# Side-chain recognition between a minibinder and CheW

The target is the purine-binding chemotaxis protein CheW from Acanthopleuribacteraceae, and the starting design is a helical minibinder of 93 residues.

Target sequence: MEKQFMTFSIADGIYGINILGIKEINYSSRFTAVPLAADHLVGLLNLRGQIVTILDMSLALGYKTRDIHDETSLLIMKTNMELSHVARKHGIDTHTDQVGFMVDRIGDVISCDESEIESVPAHIDVDVSKYLEGVVKRDDSLVGIINVPELLKYP

Starting design: SKEEKIIEDLNMLVPLLQRKVPNDPALKDILDKFVAIFNEYVNGEGELDDKEKRLKETEAKHKKQKGVPYMIRIQFMIAFRFLEALIFARKAQ

Modelled complex:
């Protein structure tokens, strides 16, 4: 079975999310993030009259806090109700609320066969690997495949 | 203006939270207290220092709640930060 992942960078890591779970990419200059006392940046985006909760993916993956820049890239997820029949057949799950993720930079869409998705290597930090459902090798690097529902349980 | 955008966002966030907490009396009470402060702010009623104190007390109650789903907890925290920012900005005028 062929799968497609939208790739993006967080610090020096490359990650991917199945494109069937993504609603759109937003390069909004009108998003304002606020720091939470609990150590991560969050905010709200009014997307065509609907509120989207925005989370900083870097902090969820255990990276250090960084400065917010005007060029924030936002990955807007489909809700569970918005998922296509194909997406549901592939076992894709997101959230009942509208959520989006701040990422450092949007990359290319990659295609791979399901057999190319490998288990997360043991040397990957547990704080990161618990949010990954697998890895895909590309150009001598690893693309970490995000487990979206698990990330949205972020402590 | 930034104030108008925050008010608009809160007007959308509050109903979302109201739909998510009807079976949790503690969270419902916390949200009701938040809404009362927000409405007083929007209507220009009462003292800003009183609203600030009540908002801090309401947030403290929220922080004591256990077992709150992550997204609900995050959305409450956003609400507190947004209303806090509104009150702060008006006090600076």
């Amino acid at each position: 079975m062929e799968k497609q992942f939208m790739t993006f960078s967080i610090a020096d890591g490359i990650y991917g999310i199945n494109i069937l779970g993504i609603k759109e990419i937003n390069y909004s200059s009108r998003f304002t993030a606020v720091p939470l006392a609990a150590d991560h940046l969050v905010g709200l985006l009014n997307l065509r009259g609907q509120i989207v909760t925005i989370l900083d993916m870097s902090l969820a993956l255990g990276y250090k806090t960084r400065d917010i820049h005007d060029e924030t890239s936002l990955l807007i997820m489909k809700t569970n109700m918005e998922l296509s029949h194909v997406a549901r057949k592939h076992g894709i799950d997101t959230h009942t609320d509208q959520v989006g993720f701040m990422v450092d930079r949007i990359g290319d869409v990659i295609s791979c066969d399901e057999s190319e998705i490998e288990s997360v290597p043991a040397h990957i930090d547990v704080d990161v690997s618990k949010y990954l459902e697998g890895v895909v090798k590309r150009d001598d690097s690893l693309v970490g495949i995000i487990n979206v529902p698990e990330l949205l349980k972020y402590p | 203006s930034k104030e108008e955008k925050i008010i608009e966002d809160l007007n959308m966030l509050v109903p979302l939270l109201q739909r998510k907490v009807p079976n949790d009396p503690a969270l419902k009470d916390i949200l009701d207290k938040f809404v009362a402060i927000f409405n007083e702010y929007v209507n220009g009623e009462g003292e800003l220092d009183d609203k600030e104190k009540r908002l801090k007390e309401t947030e403290a109650k929220h922080k004591k709640q256990k077992g709150v789903p992550y997204m609900i907890r995050i959305q409450f925290m956003i609400a507190f930060r947004f209303l806090e920012a509104l009150i702060f900005a008006r006090k600076a005028q």

The binder lays helices 1 and 4 against a largely nonpolar surface of strands. On helix 1, D9, M12 and L13 cover the area around target L44 and I51, while K20 forms a salt bridge with target D97. On helix 4, I74, M77, I78, R81 and F82 span target V34, L36, V42 and L44. Binder M71 and Q75 meet target T53 and D97, and Y70 rests on the target's C-terminus.

All structures and binding outcomes here are predictions, with no measurements behind them.

## E8I+D9L+L13K

This candidate's predicted engagement with the target fades sharply. Binder D9 and L13 originally lie against target L44, but the variant cannot be placed reliably. A lysine charge beside that leucine is a plausible cause, though the three substitutions are not separated. The start remains the working design.

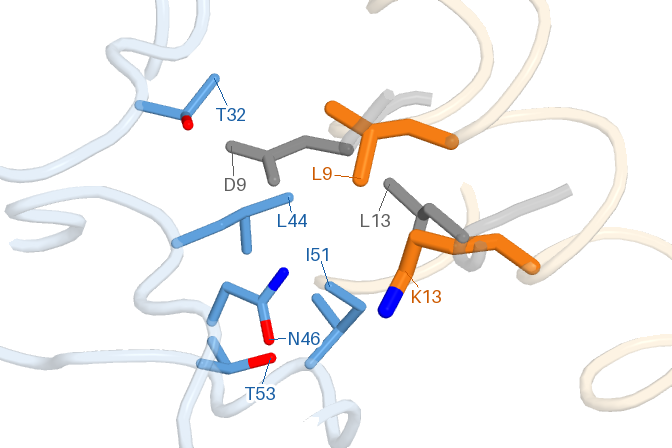
D9L and L13K near target L44, N46 and I51, with old side chains gray, new ones orange and target residues blue. In every panel, a dashed line is a polar contact in that particular model; the text counts only contacts that most of the models share.

## Y70F+I74A+Q75S

Were the binder to take on these substitutions, the expected result would be a large loss of binding. No dependable pose emerges. Alanine probably falls short of target V42, and serine may be too short to keep glutamine's hydrogen bonds to target T53 and D97.

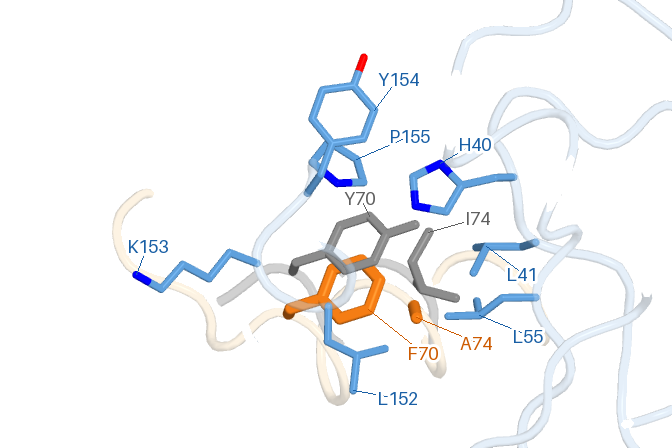
Y70F and I74A near target L41, L55, L152 and Y154.

## E8M+D9N+R81E

For predicted binding, this set is detrimental. Binder N9 gains a hydrogen bond to target T32 but leaves I51, M8 loses a glancing contact with target N46, and E81 still touches target V34. These mixed changes identify no single cause.

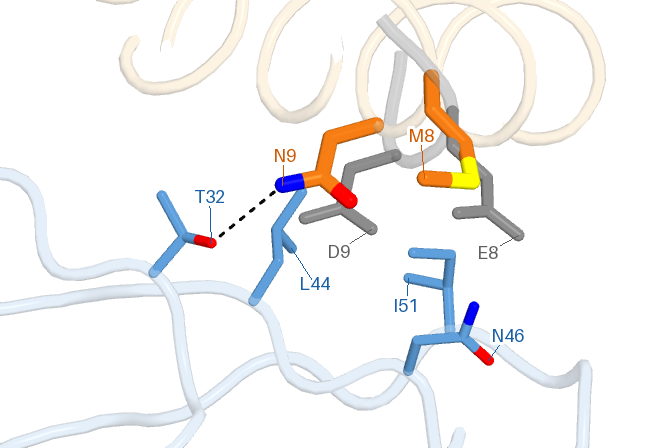
D9N and E8M near target T32, L44, N46 and I51.

## V21I

The V21I candidate's modelled engagement remains steady. Neither side chain makes lasting target contact from this binder loop, and the substitution is not kept.

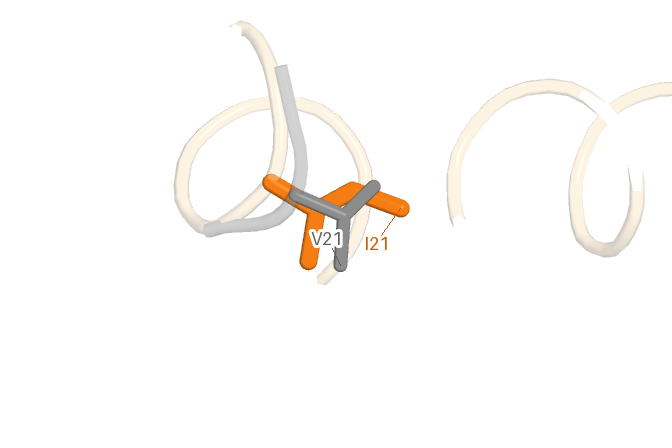
V21I, with no target residue near enough to draw.

## K2R+F82Y

With this pair, the computed result is an improvement in binding. Binder Y82 keeps phenylalanine's contacts with target V34 and L44 and adds hydrogen bonds to the backbone of T32 and L44. Binder R2 only grazes target T32, while I6 and I74 gain contacts with target T32 and L36, respectively. The hydroxyl plausibly helps, but the credit belongs to the pair, which enters the working design.

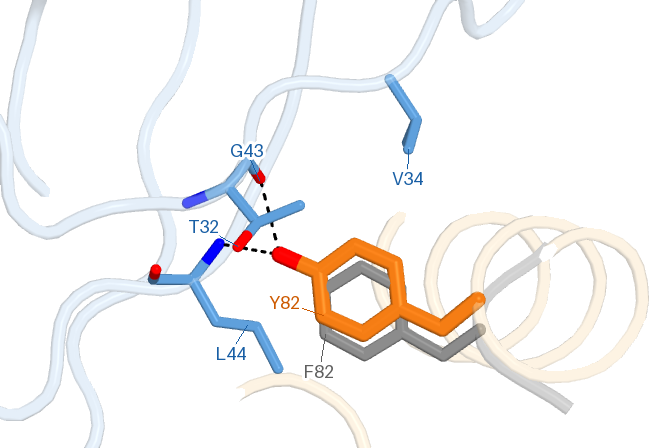
F82Y among target T32, V34, G43 and L44.

## R73Q+R81K

For binding, R73Q+R81K is predicted to be neutral. Binder position 73 gives up only a faint touch on target P155, and K81 lies against target V34 as arginine does, presumably through its similar aliphatic stem. Neither is retained.

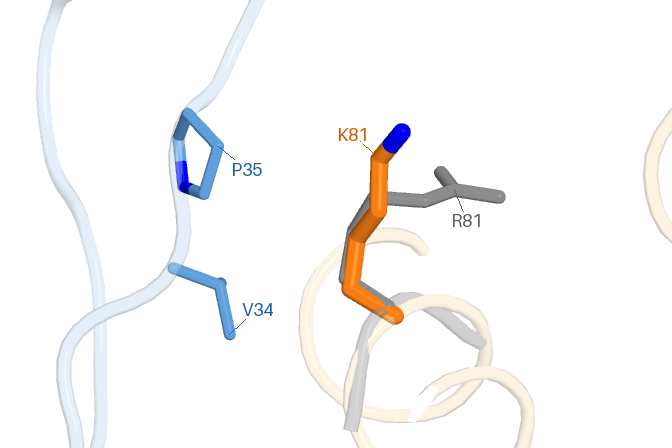
R81K beside target V34 and P35.

## D9L

This candidate's predicted engagement intensifies. Aspartate lies against target L44 and I51, whereas leucine contacts T32, L44 and N46, probably sparing the cost of burying a carboxylate. Binder E8 gains a hydrogen bond to target N46, although I6 leaves target T32, and I74 and M77 leave target L36. D9L is carried forward, and its success alone suggests that its companions spoil the first candidate.

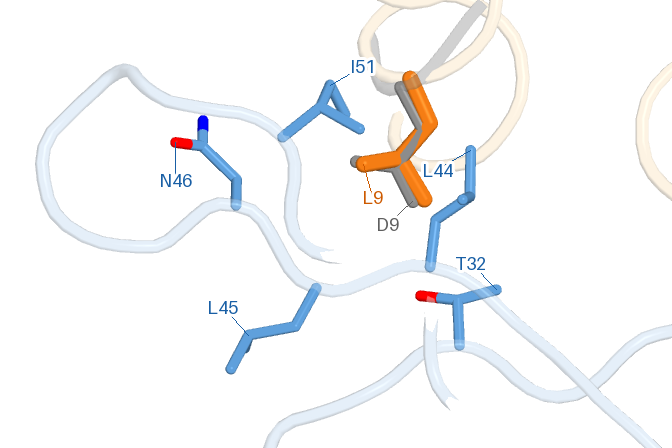
D9L beside target T32, L44, N46 and I51.

## V21I+K51L+M77Y

Were the binder to adopt these three, no change in binding would be expected. Binder M77 only brushes target V42, while Y77 rests against L36, H40 and V42. Binder K20 also gains packing against target D97, and I21 and L51 stay off the interface. The contacts do not explain the lack of benefit, and the working design stands.

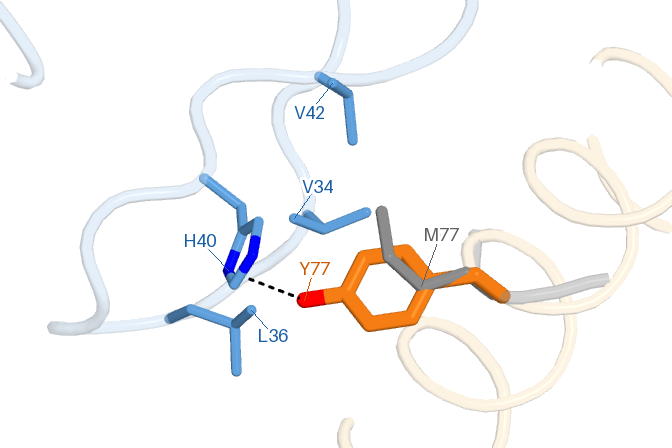
M77Y near target L36, H40 and V42.

## E8M+L9F+M71Y

For modelled binding, this combination is severely detrimental, leaving no trustworthy pose. Methionine cannot reproduce binder E8's hydrogen bond to target N46. The rings may also crowd sites that suit slimmer chains: L9's beside target L44, and M71's among target T53, H95, D97 and V99.

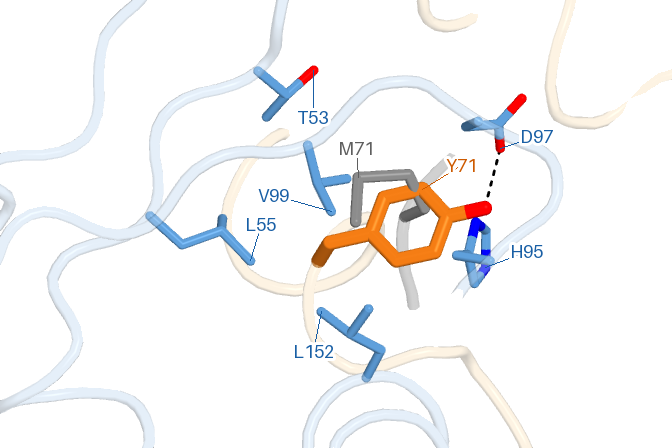
M71Y among target T53, H95, D97 and V99.

## K5L+M12T+P69L

Engagement is predicted to fall steeply, and the candidate's placement is uncertain. Binder M12 stretches across target N46, G49, Q50 and I51, a reach that threonine probably lacks. Binder K5 and P69 make little or no target contact, but losing proline could alter the loop before helix 4.

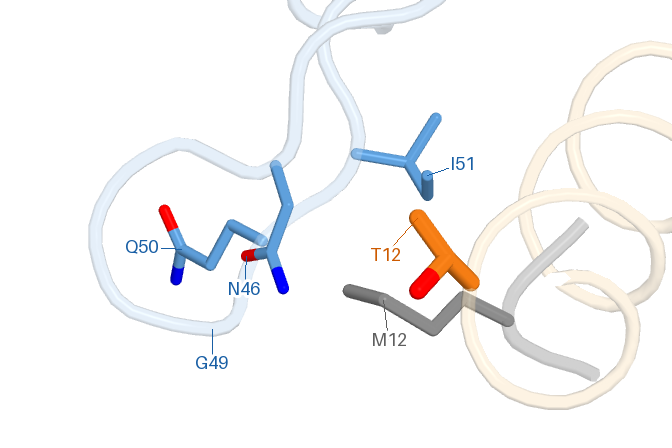
M12T, laid onto the working design's pose, near target N46, G49, Q50 and I51.

## I78Y+Y82P

Taking on this pair brings a large predicted loss of binding, with no credible bound arrangement. Binder I78 sits against target V34, V42, G43 and L44, where tyrosine may not fit. Proline removes binder Y82's ring and hydroxyl and probably distorts helix 4.

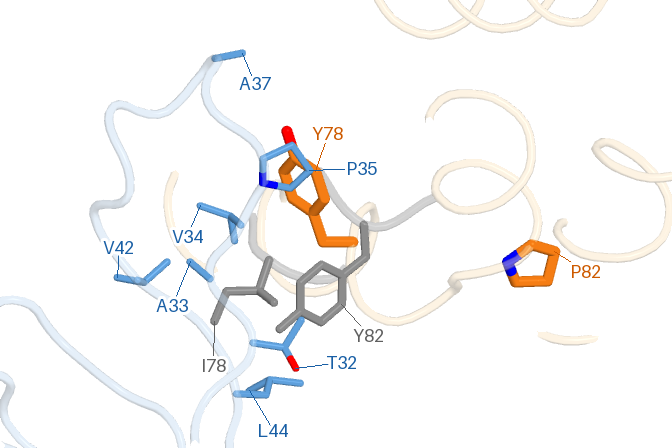
I78Y and Y82P, laid onto the working design's pose, near target T32, V34, V42 and L44.

## K63E+M77Y+F88Q

For predicted binding, this trio is beneficial. In place of methionine's light touch on target V42, binder Y77 lies against P35, L36 and V42 and hydrogen-bonds to the P35 backbone. Binder E63 and Q88 make no lasting target contact. The earlier M77Y combination lacks this bond and is neutral, so the gain may depend on ring placement or on the accompanying substitutions. All three join the working design.

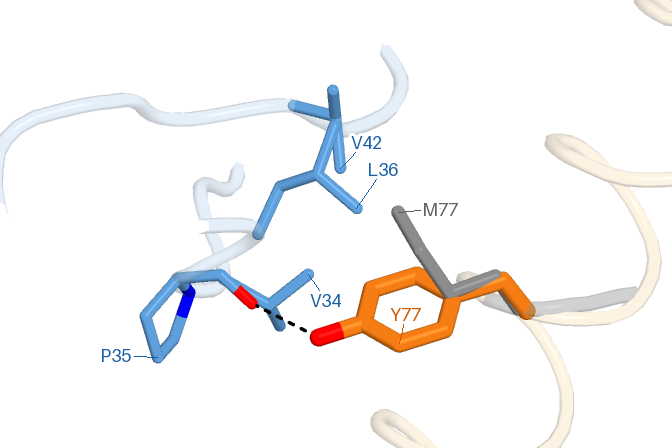
M77Y beside target P35, L36 and V42.

## L13A

The L13A candidate's computed engagement holds steady. Leucine lies against target L44 and I51, which alanine hardly reaches, so that packing appears dispensable. The working design keeps leucine.

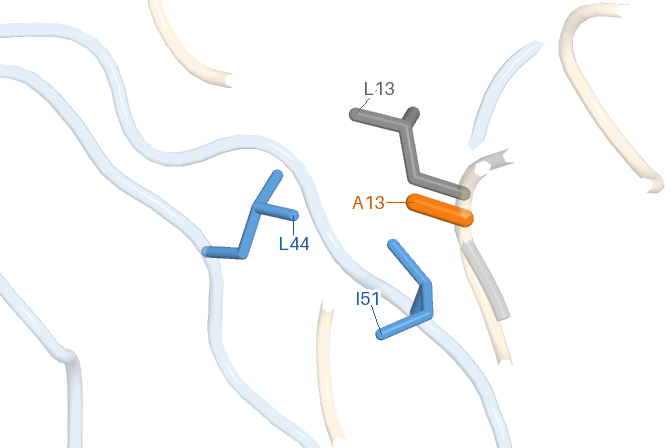
L13A opposite target L44 and I51.

## Y82L

Were the binder to take on Y82L, the prediction is essentially no change in binding. Leucine touches only target V34, giving up the hydrogen bonds to T32 and L44. Binder R2 also loses a bond it makes to the target A33 backbone in the working design. Binder L9 gains contact with target I51, perhaps compensating. Tyrosine stays, but its hydrogen bonds seem inessential.

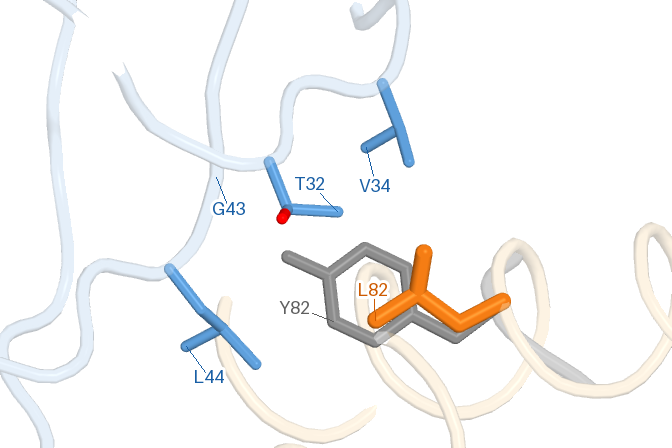
Y82L near target T32, V34 and L44.

## L9V

For binding, L9V is predicted to be strongly detrimental. Valine contacts target L44 and I51, as the original aspartate does, but misses T32 and N46, and binder R2 loses its bond to target A33. Being nonpolar is apparently insufficient here: leucine's reach, and perhaps its greater helix propensity, also seem to matter.

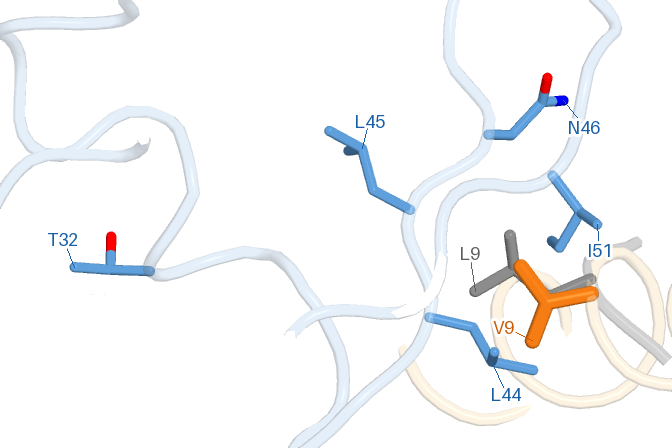
L9V near target T32, L44, N46 and I51.

## M71L+Y82F

This candidate's modelled engagement fades. Binder L71 keeps methionine's neighbors, while F82 spreads over target T32 through P35 and L44 without hydrogen bonds. Because Y82L sheds those bonds harmlessly, a poorer fit of branched L71 may contribute, but neither substitution is isolated.

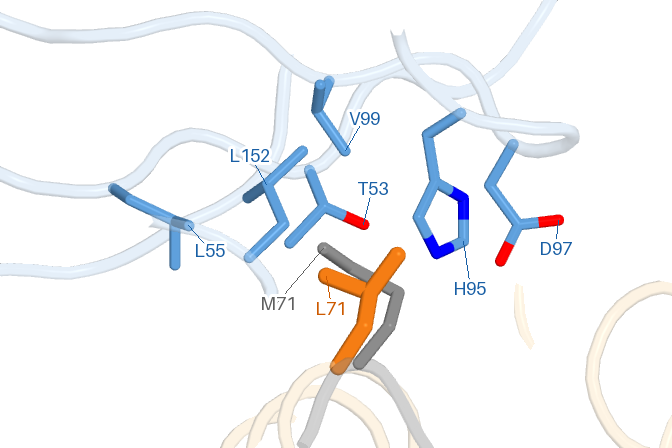
M71L among target T53, H95, D97 and V99.

## R2Y+Y77T

With these substitutions, the expected result is a loss of binding. Binder Y2 trades arginine's bond to the target A33 backbone for contact with T32. Binder T77 touches only target L41, abandoning P35, L36 and V42, and binder I74 leaves target L55. Either substitution could be responsible, and neither is kept.

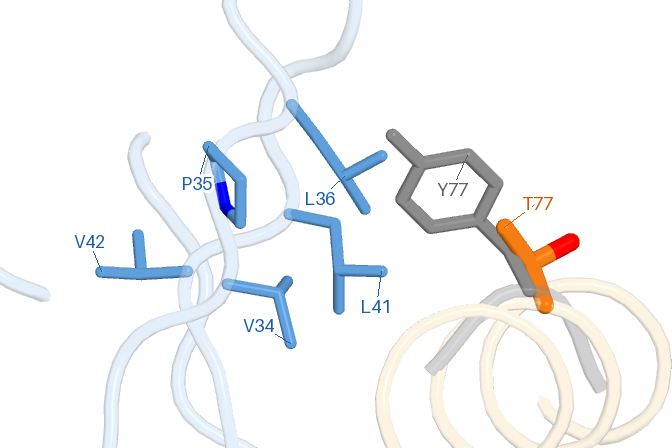
Y77T near target P35, L36, L41 and V42.

## The final design: K2R+D9L+K63E+M77Y+F82Y+F88Q

The best design overall is predicted to bind far better than the start, with a confidently modelled interface.

Final sequence: SREEKIIELLNMLVPLLQRKVPNDPALKDILDKFVAIFNEYVNGEGELDDKEKRLKETEAKHEKQKGVPYMIRIQFYIAFRYLEALIQARKAQ

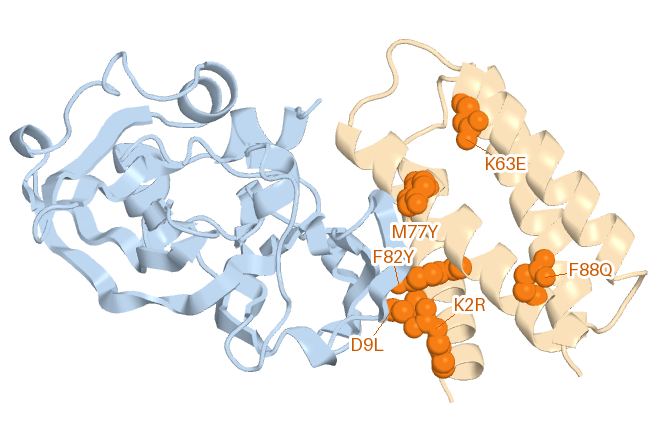
The final complex, with the target pale blue, the binder pale orange and side chains that differ from the start as orange spheres.

## What CheW wants from a binder

The predictions favor nonpolar cover over target V34, L36, V42, L44 and I51, bordered by hydrogen bonds. The clearest preference is for leucine at binder position 9, reaching target T32, L44 and N46. Tyrosines at binder positions 77 and 82 combine packing with bonds to the target backbone, though both arrive alongside other substitutions and leucine serves about as well at 82.

Evidence from combined substitutions supports keeping the binder's flexible M12 and M71, aliphatic I74 and I78, and hydrogen-bonding E8 and Q75. Binder positions 13, 21, 73 and 81 tolerate some change. The predictions disfavor aspartate or valine at position 9 and, less certainly, lysine at 13, short side chains at 12, 74, 75 and 77, aromatic rings at 9, 71 and 78, and proline within helix 4.